# Mutating a minibinder against a DUF3127 domain-containing protein

The starting design was a 70-residue, three-helix minibinder set against a largely β-stranded surface of its target, a DUF3127 domain-containing protein.

Target sequence: MEVKGKLVKMLKLETGVSKSGKEWKKQTVVVDNGEEFNNLIAISAFGEDKIKDLNKLQEGMTVSILCNVYSREYKGKYYHNIDGYWFTQKAENEDFVTSDSNENDLPF

Starting design: YLREFYEIQALAEVVEEMDREDLREFLDEIERALRRLRERLRSSPDDPTLRSMIAFAEFIRDEAEEILAS

Predicted starting complex, target first:
């Protein structure tokens, strides 16, 4: 599933350490998809590699994020996750990457 | 192994709200997932994603064990 829009917020890094001393990290970003209502989508990047890739993006950029979207039920309620695994900057450079000029911008 | 991790991650926030029987079942699930993740780590010891998944699963296991012990 692809989420496109403006990256409007980068939340604080979440961390924890197990009793064995192993650390996990997660970072959540909020994307405004441009809809009039229900326009904000919170997307989490889990683990150091995904967070490093996510941090190539900045607030204010137009982005495209590929996500795993899944839910799990507990006692009649569904708990949802939106996990980003591929992060791309777009939009303000879309005119530079039109079909007419895409060949000049592609790395070969 | 990714499926087992995502199942744990989905309910991680409700561990404190589970009743004790459900939490014991979830703890057993976490232990099974850890066994599989650790087996995969032996084949890919430098995989930072596997290490982070193991760390998170251990963290949730530790929380579940503390609740059950109280």
């Amino acid at each position: 599933m692809e989420v496109k829009g403006k990256l409007v917020k980068m939340l604080k890094l979440e961390t924890g350490v197990s009793k064995s001393g192993k650390e996990w990290k997660k970072q959540t970003v909020v994307v405004d998809n441009g809809e009039e209502f229900n326009n904000l989508i919170a997307i989490s990047a889990f683990g150091e590699d995904k967070i490093k890739d996510l941090n190539k993006l900045q607030e204010g950029m137009t982005v495209s994020i590929l996500c795993n979207v899944y839910s799990r039920e507990y006692k009649g309620k569904y708990y949802h996750n939106i996990d980003g695994y591929w992060f791309t900057q777009k939009a303000e450079n879309e005119d530079f990457v039109t079909s007419d000029s895409n060949e000049n911008d592609l790395p070969f | 192994y990714l499926r087992e991790f995502y199942e744990i991650q989905a309910l991680a926030e409700v561990v404190e709200e589970m009743d004790r029987e459900d939490l014991r079942e979830f703890l057993d699930e976490i232990e099974r997932a850890l066994r599989r993740l650790r087996e995969r780590l032996r084949s890919s010891p430098d995989d930072p994603t596997l290490r982070s998944m193991i760390a998170f699963a251990e963290f949730i296991r530790d929380e579940a064990e503390e609740i059950l012990a109280s």

All structures, and all gains, losses and unchanged outcomes, were computed rather than measured.

On binder helix 1, F5 lay against target F46, Y6 and Q9 met target Y70, and E7, A10 and L11 gathered around target R72. The following loop and helix 2 contacted target Y74, with salt bridges from D19 and D22 to target K75 and from E29 to target R72. Helix 3 placed A55, F56 and F59 around target W24, while its acidic residues faced target K19 and K22. This was the first working design.

## Trial 1: A10I + S52Q

A10I + S52Q was predicted to strengthen binding. In helix 1, A10 had touched only target R72, whereas the larger, branched isoleucine also reached Y70, S71, Y79 and N81. In helix 3, Q52 kept serine's contact with target F46, added G47 and hydrogen-bonded to the K25 backbone. Binder Y6 and D19 lost hydrogen bonds to target N68 and Y74, respectively. Both longer side chains plausibly filled unused space, though their contributions could not be separated. The pair was carried forward.

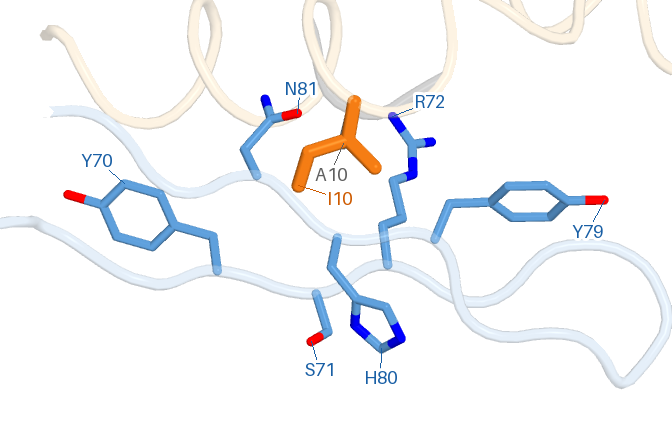
A10I beside target Y70, S71, R72, Y79, H80 and N81, with the old side chain gray, the new one orange and target residues blue. Here and below, any dashes link polar atoms that lie close in one sampled model; a bond that most other predictions lack is treated as absent in the text.

## Trial 2: F5Q + V14L

The calculation disfavored F5Q + V14L. In helix 1, polar glutamine gave up F5's aromatic packing against target F46. L14 reached beyond target Y79 to R72 and Y74, but binder E7 lost its hold on target R72, and I10 left target Y79. Either the missing ring or crowding by leucine could have been responsible. Neither mutation was kept.

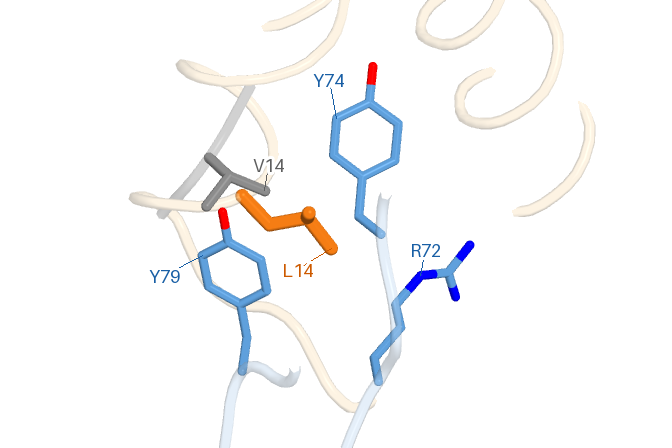
V14L with target R72, Y74 and Y79.

## Trial 3: E29V + F56Y

E29V + F56Y was predicted to weaken binding. Uncharged valine removed the salt bridge from helix 2 to target R72, and binder E7's backbone hydrogen bond with that arginine also disappeared. Y56 still lay against target W24 and F46. The disruption around R72 offered the more visible explanation, although burying tyrosine's hydroxyl might also have been costly. The working design stood.

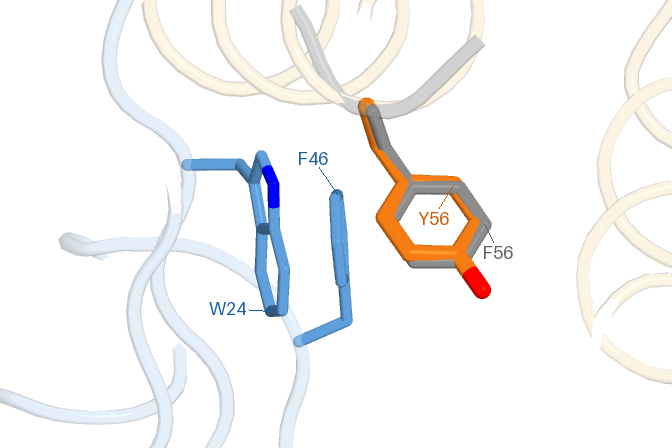
F56Y with target W24 and F46.

## Trial 4: F59G + A64I

Predicted binding diminished with F59G + A64I. In helix 3, F59 had covered target G16, V17 and W24, while glycine only grazed S18. Binder position 64 made no lasting contact in either form. Removing the ring probably left that patch uncovered, and glycine may also have loosened the helix. The pair was discarded.

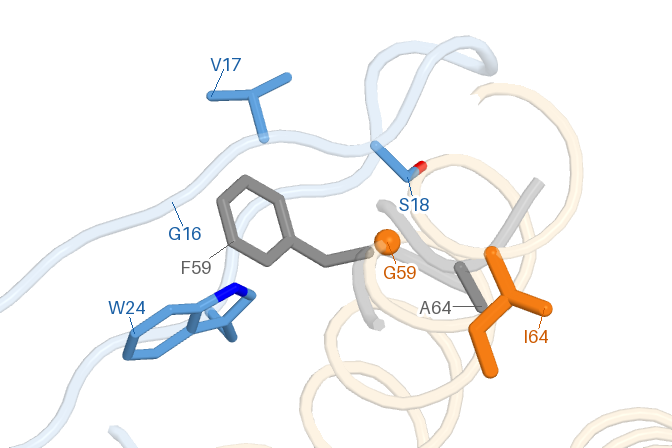
F59G + A64I with target G16, V17, S18 and W24.

## Trial 5: E13D + E29D

E13D + E29D was disfavored by the calculation. Both mutations preserved the charge but shortened the side chain. Binder position 13 had no stable contact before or after, whereas D29 lost the salt bridge to target R72, and binder E7's backbone hydrogen bond went too. This suggested that reach mattered as well as charge at position 29. Both glutamates stayed.

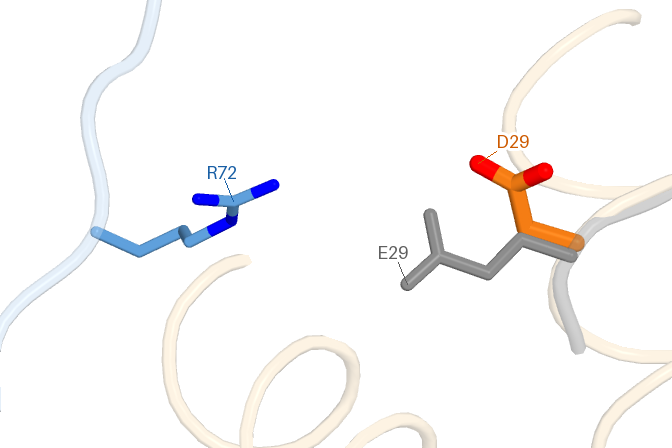
E29D with target R72.

## Trial 6: A33V + F59W

A33V + F59W was predicted to boost binding. Tryptophan retained phenylalanine's contacts with target G16, V17 and W24 and extended to S18, while binder P48 regained its starting contact with target D49. Position 33 in helix 2 made no persistent target contact. The broader ring was a plausible source of the gain, but an effect of valine within the binder could not be excluded. Both entered the working design.

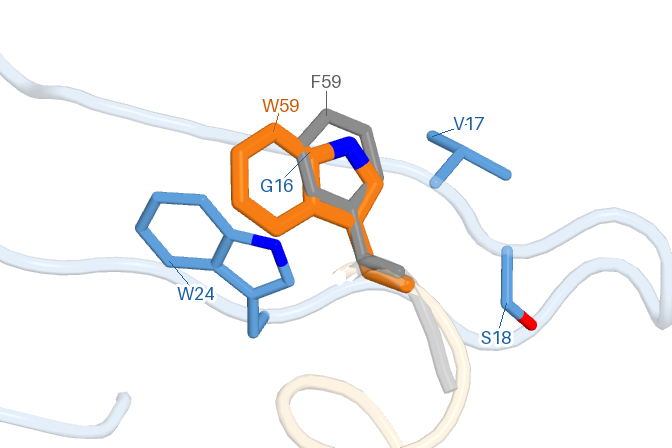
F59W with target G16, V17, S18 and W24.

## Trial 7: Y6W + D19L

The calculation strongly disfavored Y6W + D19L. The variant could not be placed reliably on the target, so its contacts were unknown. Previously, Y6 had rested on target Y70, and loop residue D19 had paired with target K75. Leucine could not form that salt bridge, and tryptophan may have been too bulky. Neither was retained.

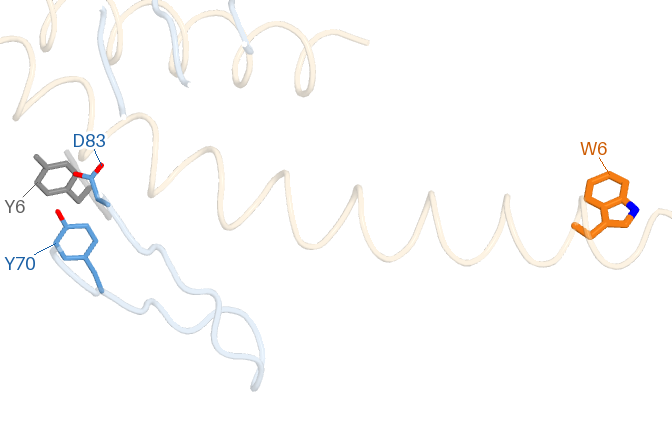
Y6W laid onto the earlier design's pose, with target Y70 and D83.

## Trial 8: M53I + W59M

M53I + W59M was predicted to weaken binding sharply. In helix 3, I53 sat more fully against target F46 than methionine had. M59, however, kept only target W24, giving up G16, V17 and S18. Binder Q52 traded a hydrogen bond with the backbone of target E23 for one with that of E48. A flexible chain seemed a poor substitute for a broad ring at position 59, and the pair was dropped.

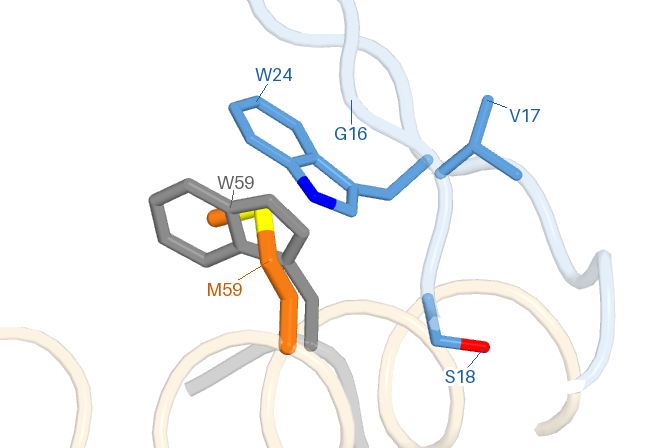
W59M with target G16, V17, S18 and W24.

## Trial 9: L2R + Y6N

L2R + Y6N was favored by the calculation. Near the start of helix 1, neither leucine nor arginine engaged the target consistently, and N6 lay against target Y70 as tyrosine had. The contacts did not explain the gain. Both mutations were carried forward in the working design.

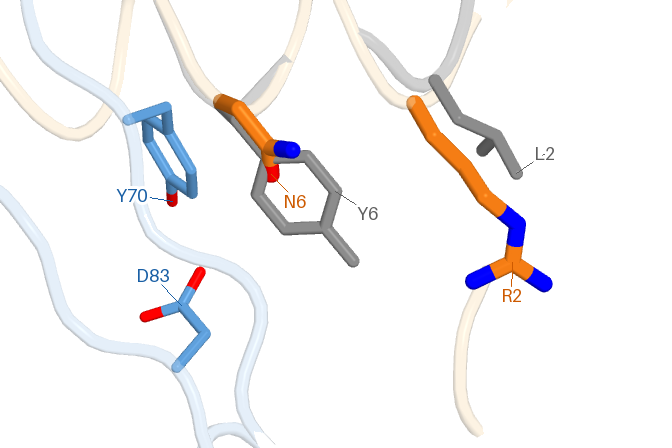
L2R + Y6N with target Y70 and D83.

## Trial 10: P48L + W59Y

P48L + W59Y left predicted binding essentially unchanged. At the start of helix 3, L48 touched target E48 instead of D49. Y59 covered target G16, V17 and W24 but not S18. Binder Q52 lost its hydrogen bonds to the target backbone, and a salt bridge that E13 had by then formed with target K26 disappeared. These losses were apparently tolerated or offset. The working design stayed as it was.

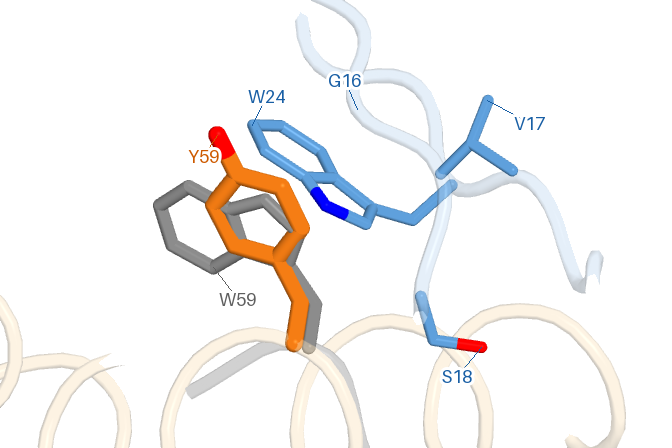
W59Y with target G16, V17, S18 and W24.

## Trial 11: E7Q + W59Y

The calculation was indifferent to E7Q + W59Y. Glutamine preserved both the packing and the backbone hydrogen bond with target R72, suggesting that binder position 7 did not require a charge. Y59 again missed target S18, and binder E13 again lost its salt bridge. Neither mutation was adopted.

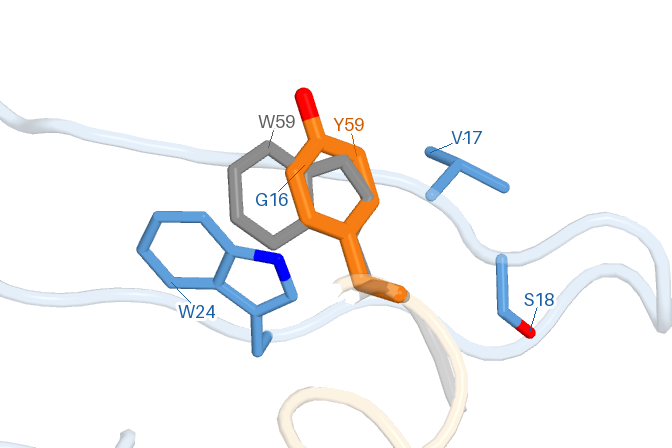
W59Y beside target G16, V17, S18 and W24.

## Trial 12: T49D + W59Y

T49D + W59Y had no appreciable effect on predicted binding. Binder T49 had made no regular contact, and the new aspartate sat near the target's own D49, a potentially repulsive pairing. Y59 still covered target G16, V17 and W24. Its repeated neutral outcomes implied that an aromatic ring mattered more than reaching target S18. The working design kept T49 and W59.

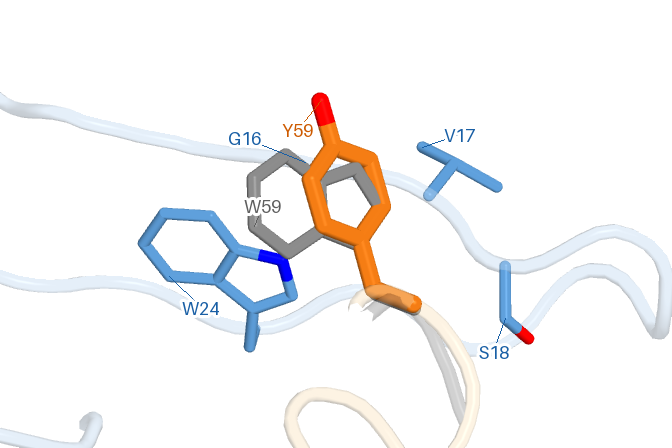
W59Y alongside target G16, V17, S18 and W24.

## Trial 13: D19L + F26W

D19L + F26W was predicted to diminish binding greatly. No dependable model of the complex emerged. F26 in helix 2 had only brushed target R72, while D19 had formed a salt bridge with target K75. This second steep loss involving D19L pointed toward the loop aspartate, although each variant had also introduced a bulky tryptophan. The pair was set aside.

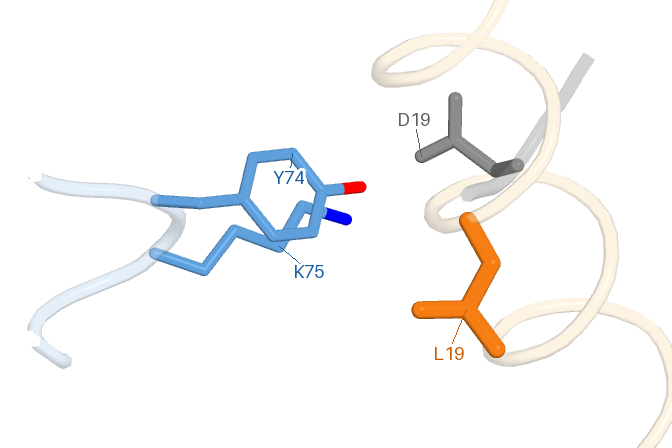
D19L laid onto the earlier design's pose, with target Y74 and K75.

## Trial 14: F5L + Q9R

With F5L + Q9R, predicted binding stayed about the same. Leucine maintained the hydrophobic contact with target F46. Binder Q9 had made only glancing contacts, whereas arginine lay against target F46, hydrogen-bonded to Y70 and formed a salt bridge with D83. The added interactions brought no net benefit, perhaps because ordering a long, charged side chain or losing the F5 ring offset them. Neither mutation was kept.

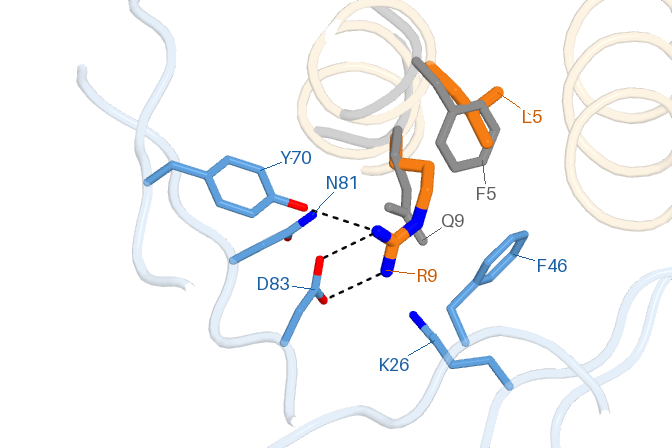
F5L + Q9R with target K26, F46, Y70, N81 and D83.

## Trial 15: F5Y + A55K

F5Y + A55K was heavily disfavored by the calculation. The variant's placement was too uncertain to assign contacts. In helix 3, A55 had nestled against target K22, E23 and W24, so a long lysine could have clashed there or repelled K22. The hydroxyl added at binder position 5, beside target F46, may also have contributed. The working design was unchanged.

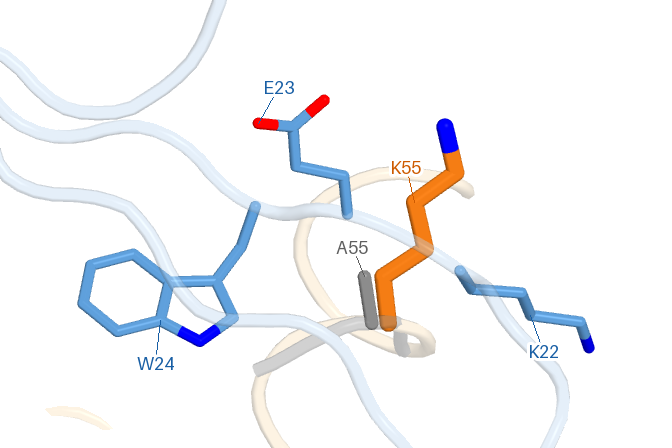
A55K with target K22, E23 and W24.

## Trial 16: Q9H + I10F

Q9H + I10F was predicted to weaken binding substantially. H9 settled against target F46. F10 kept target R72 and Y79 but exchanged isoleucine's contacts with Y70, S71 and N81 for E73 and Y74. Binder E7 and L11 both lost contact with target R72. The rigid ring may have fitted poorly and shifted helix 1, though histidine's share was unresolved. Both mutations were rejected.

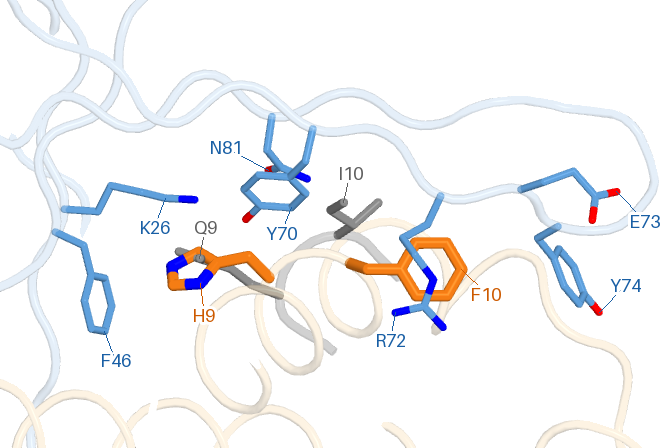
Q9H + I10F with target K26, F46, Y70, R72, E73, Y74 and N81.

## Trial 17: E29V + F56Y

Repeated on the updated working design, E29V + F56Y was again predicted to diminish binding. Y56 retained its contacts with target W24 and F46, while target R72 lost both its salt bridge with binder position 29 and its hydrogen bond with binder E7. Binder E13 also parted from target K26. Together with trial 5, this supported a role for glutamate at position 29. The pair was not kept.

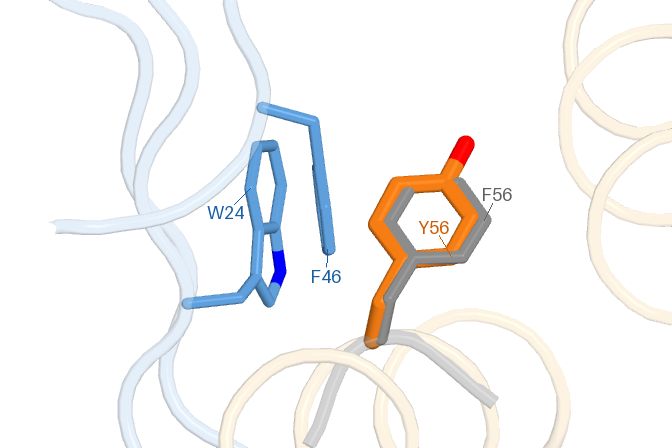
F56Y beside target W24 and F46.

## The final design

The best design came from trial 9 and carried L2R + Y6N + A10I + A33V + S52Q + F59W. It was predicted to bind far more strongly than the starting design, with a confidently modelled interface.

Final design: YRREFNEIQILAEVVEEMDREDLREFLDEIERVLRRLRERLRSSPDDPTLRQMIAFAEWIRDEAEEILAS

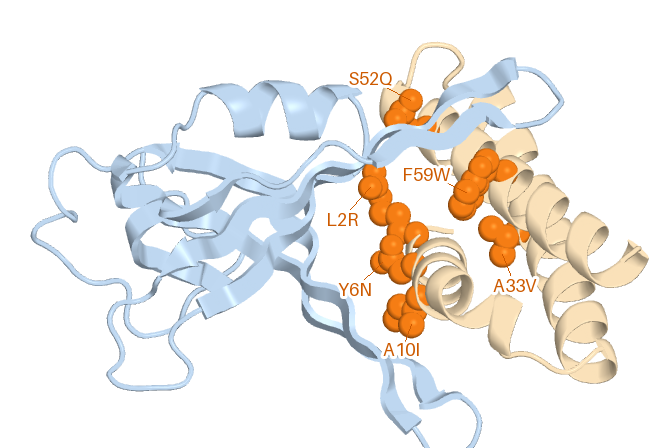
The whole final complex, with the target pale blue, the binder pale orange and side chains that differ from the start as orange spheres.

## What this target wanted from a binder

Because mutations came in pairs, preferences at single positions remained inferences. On helix 3, the predictions favored a large aromatic at position 59, tryptophan or tyrosine, over target G16, V17 and W24. They also favored designs with a small alanine at 55, phenylalanine at 56 against target W24 and F46, and glutamine at 52 reaching the target backbone.

On helix 1, the favored designs had a branched aliphatic isoleucine at 10, amid target Y70, R72 and Y79, and phenylalanine at 5 against target F46, where leucine also appeared acceptable. The loop and helix 2 supplied acidic partners, D19 for target K75 and the longer E29 for target R72.

The predictions argued against variants that removed those acids, shortened E29, took the ring from position 59, made position 5 more polar, or put phenylalanine at 10 or lysine at 55. They favored side chains sized to their sites, and extra contacts alone did not ensure a gain.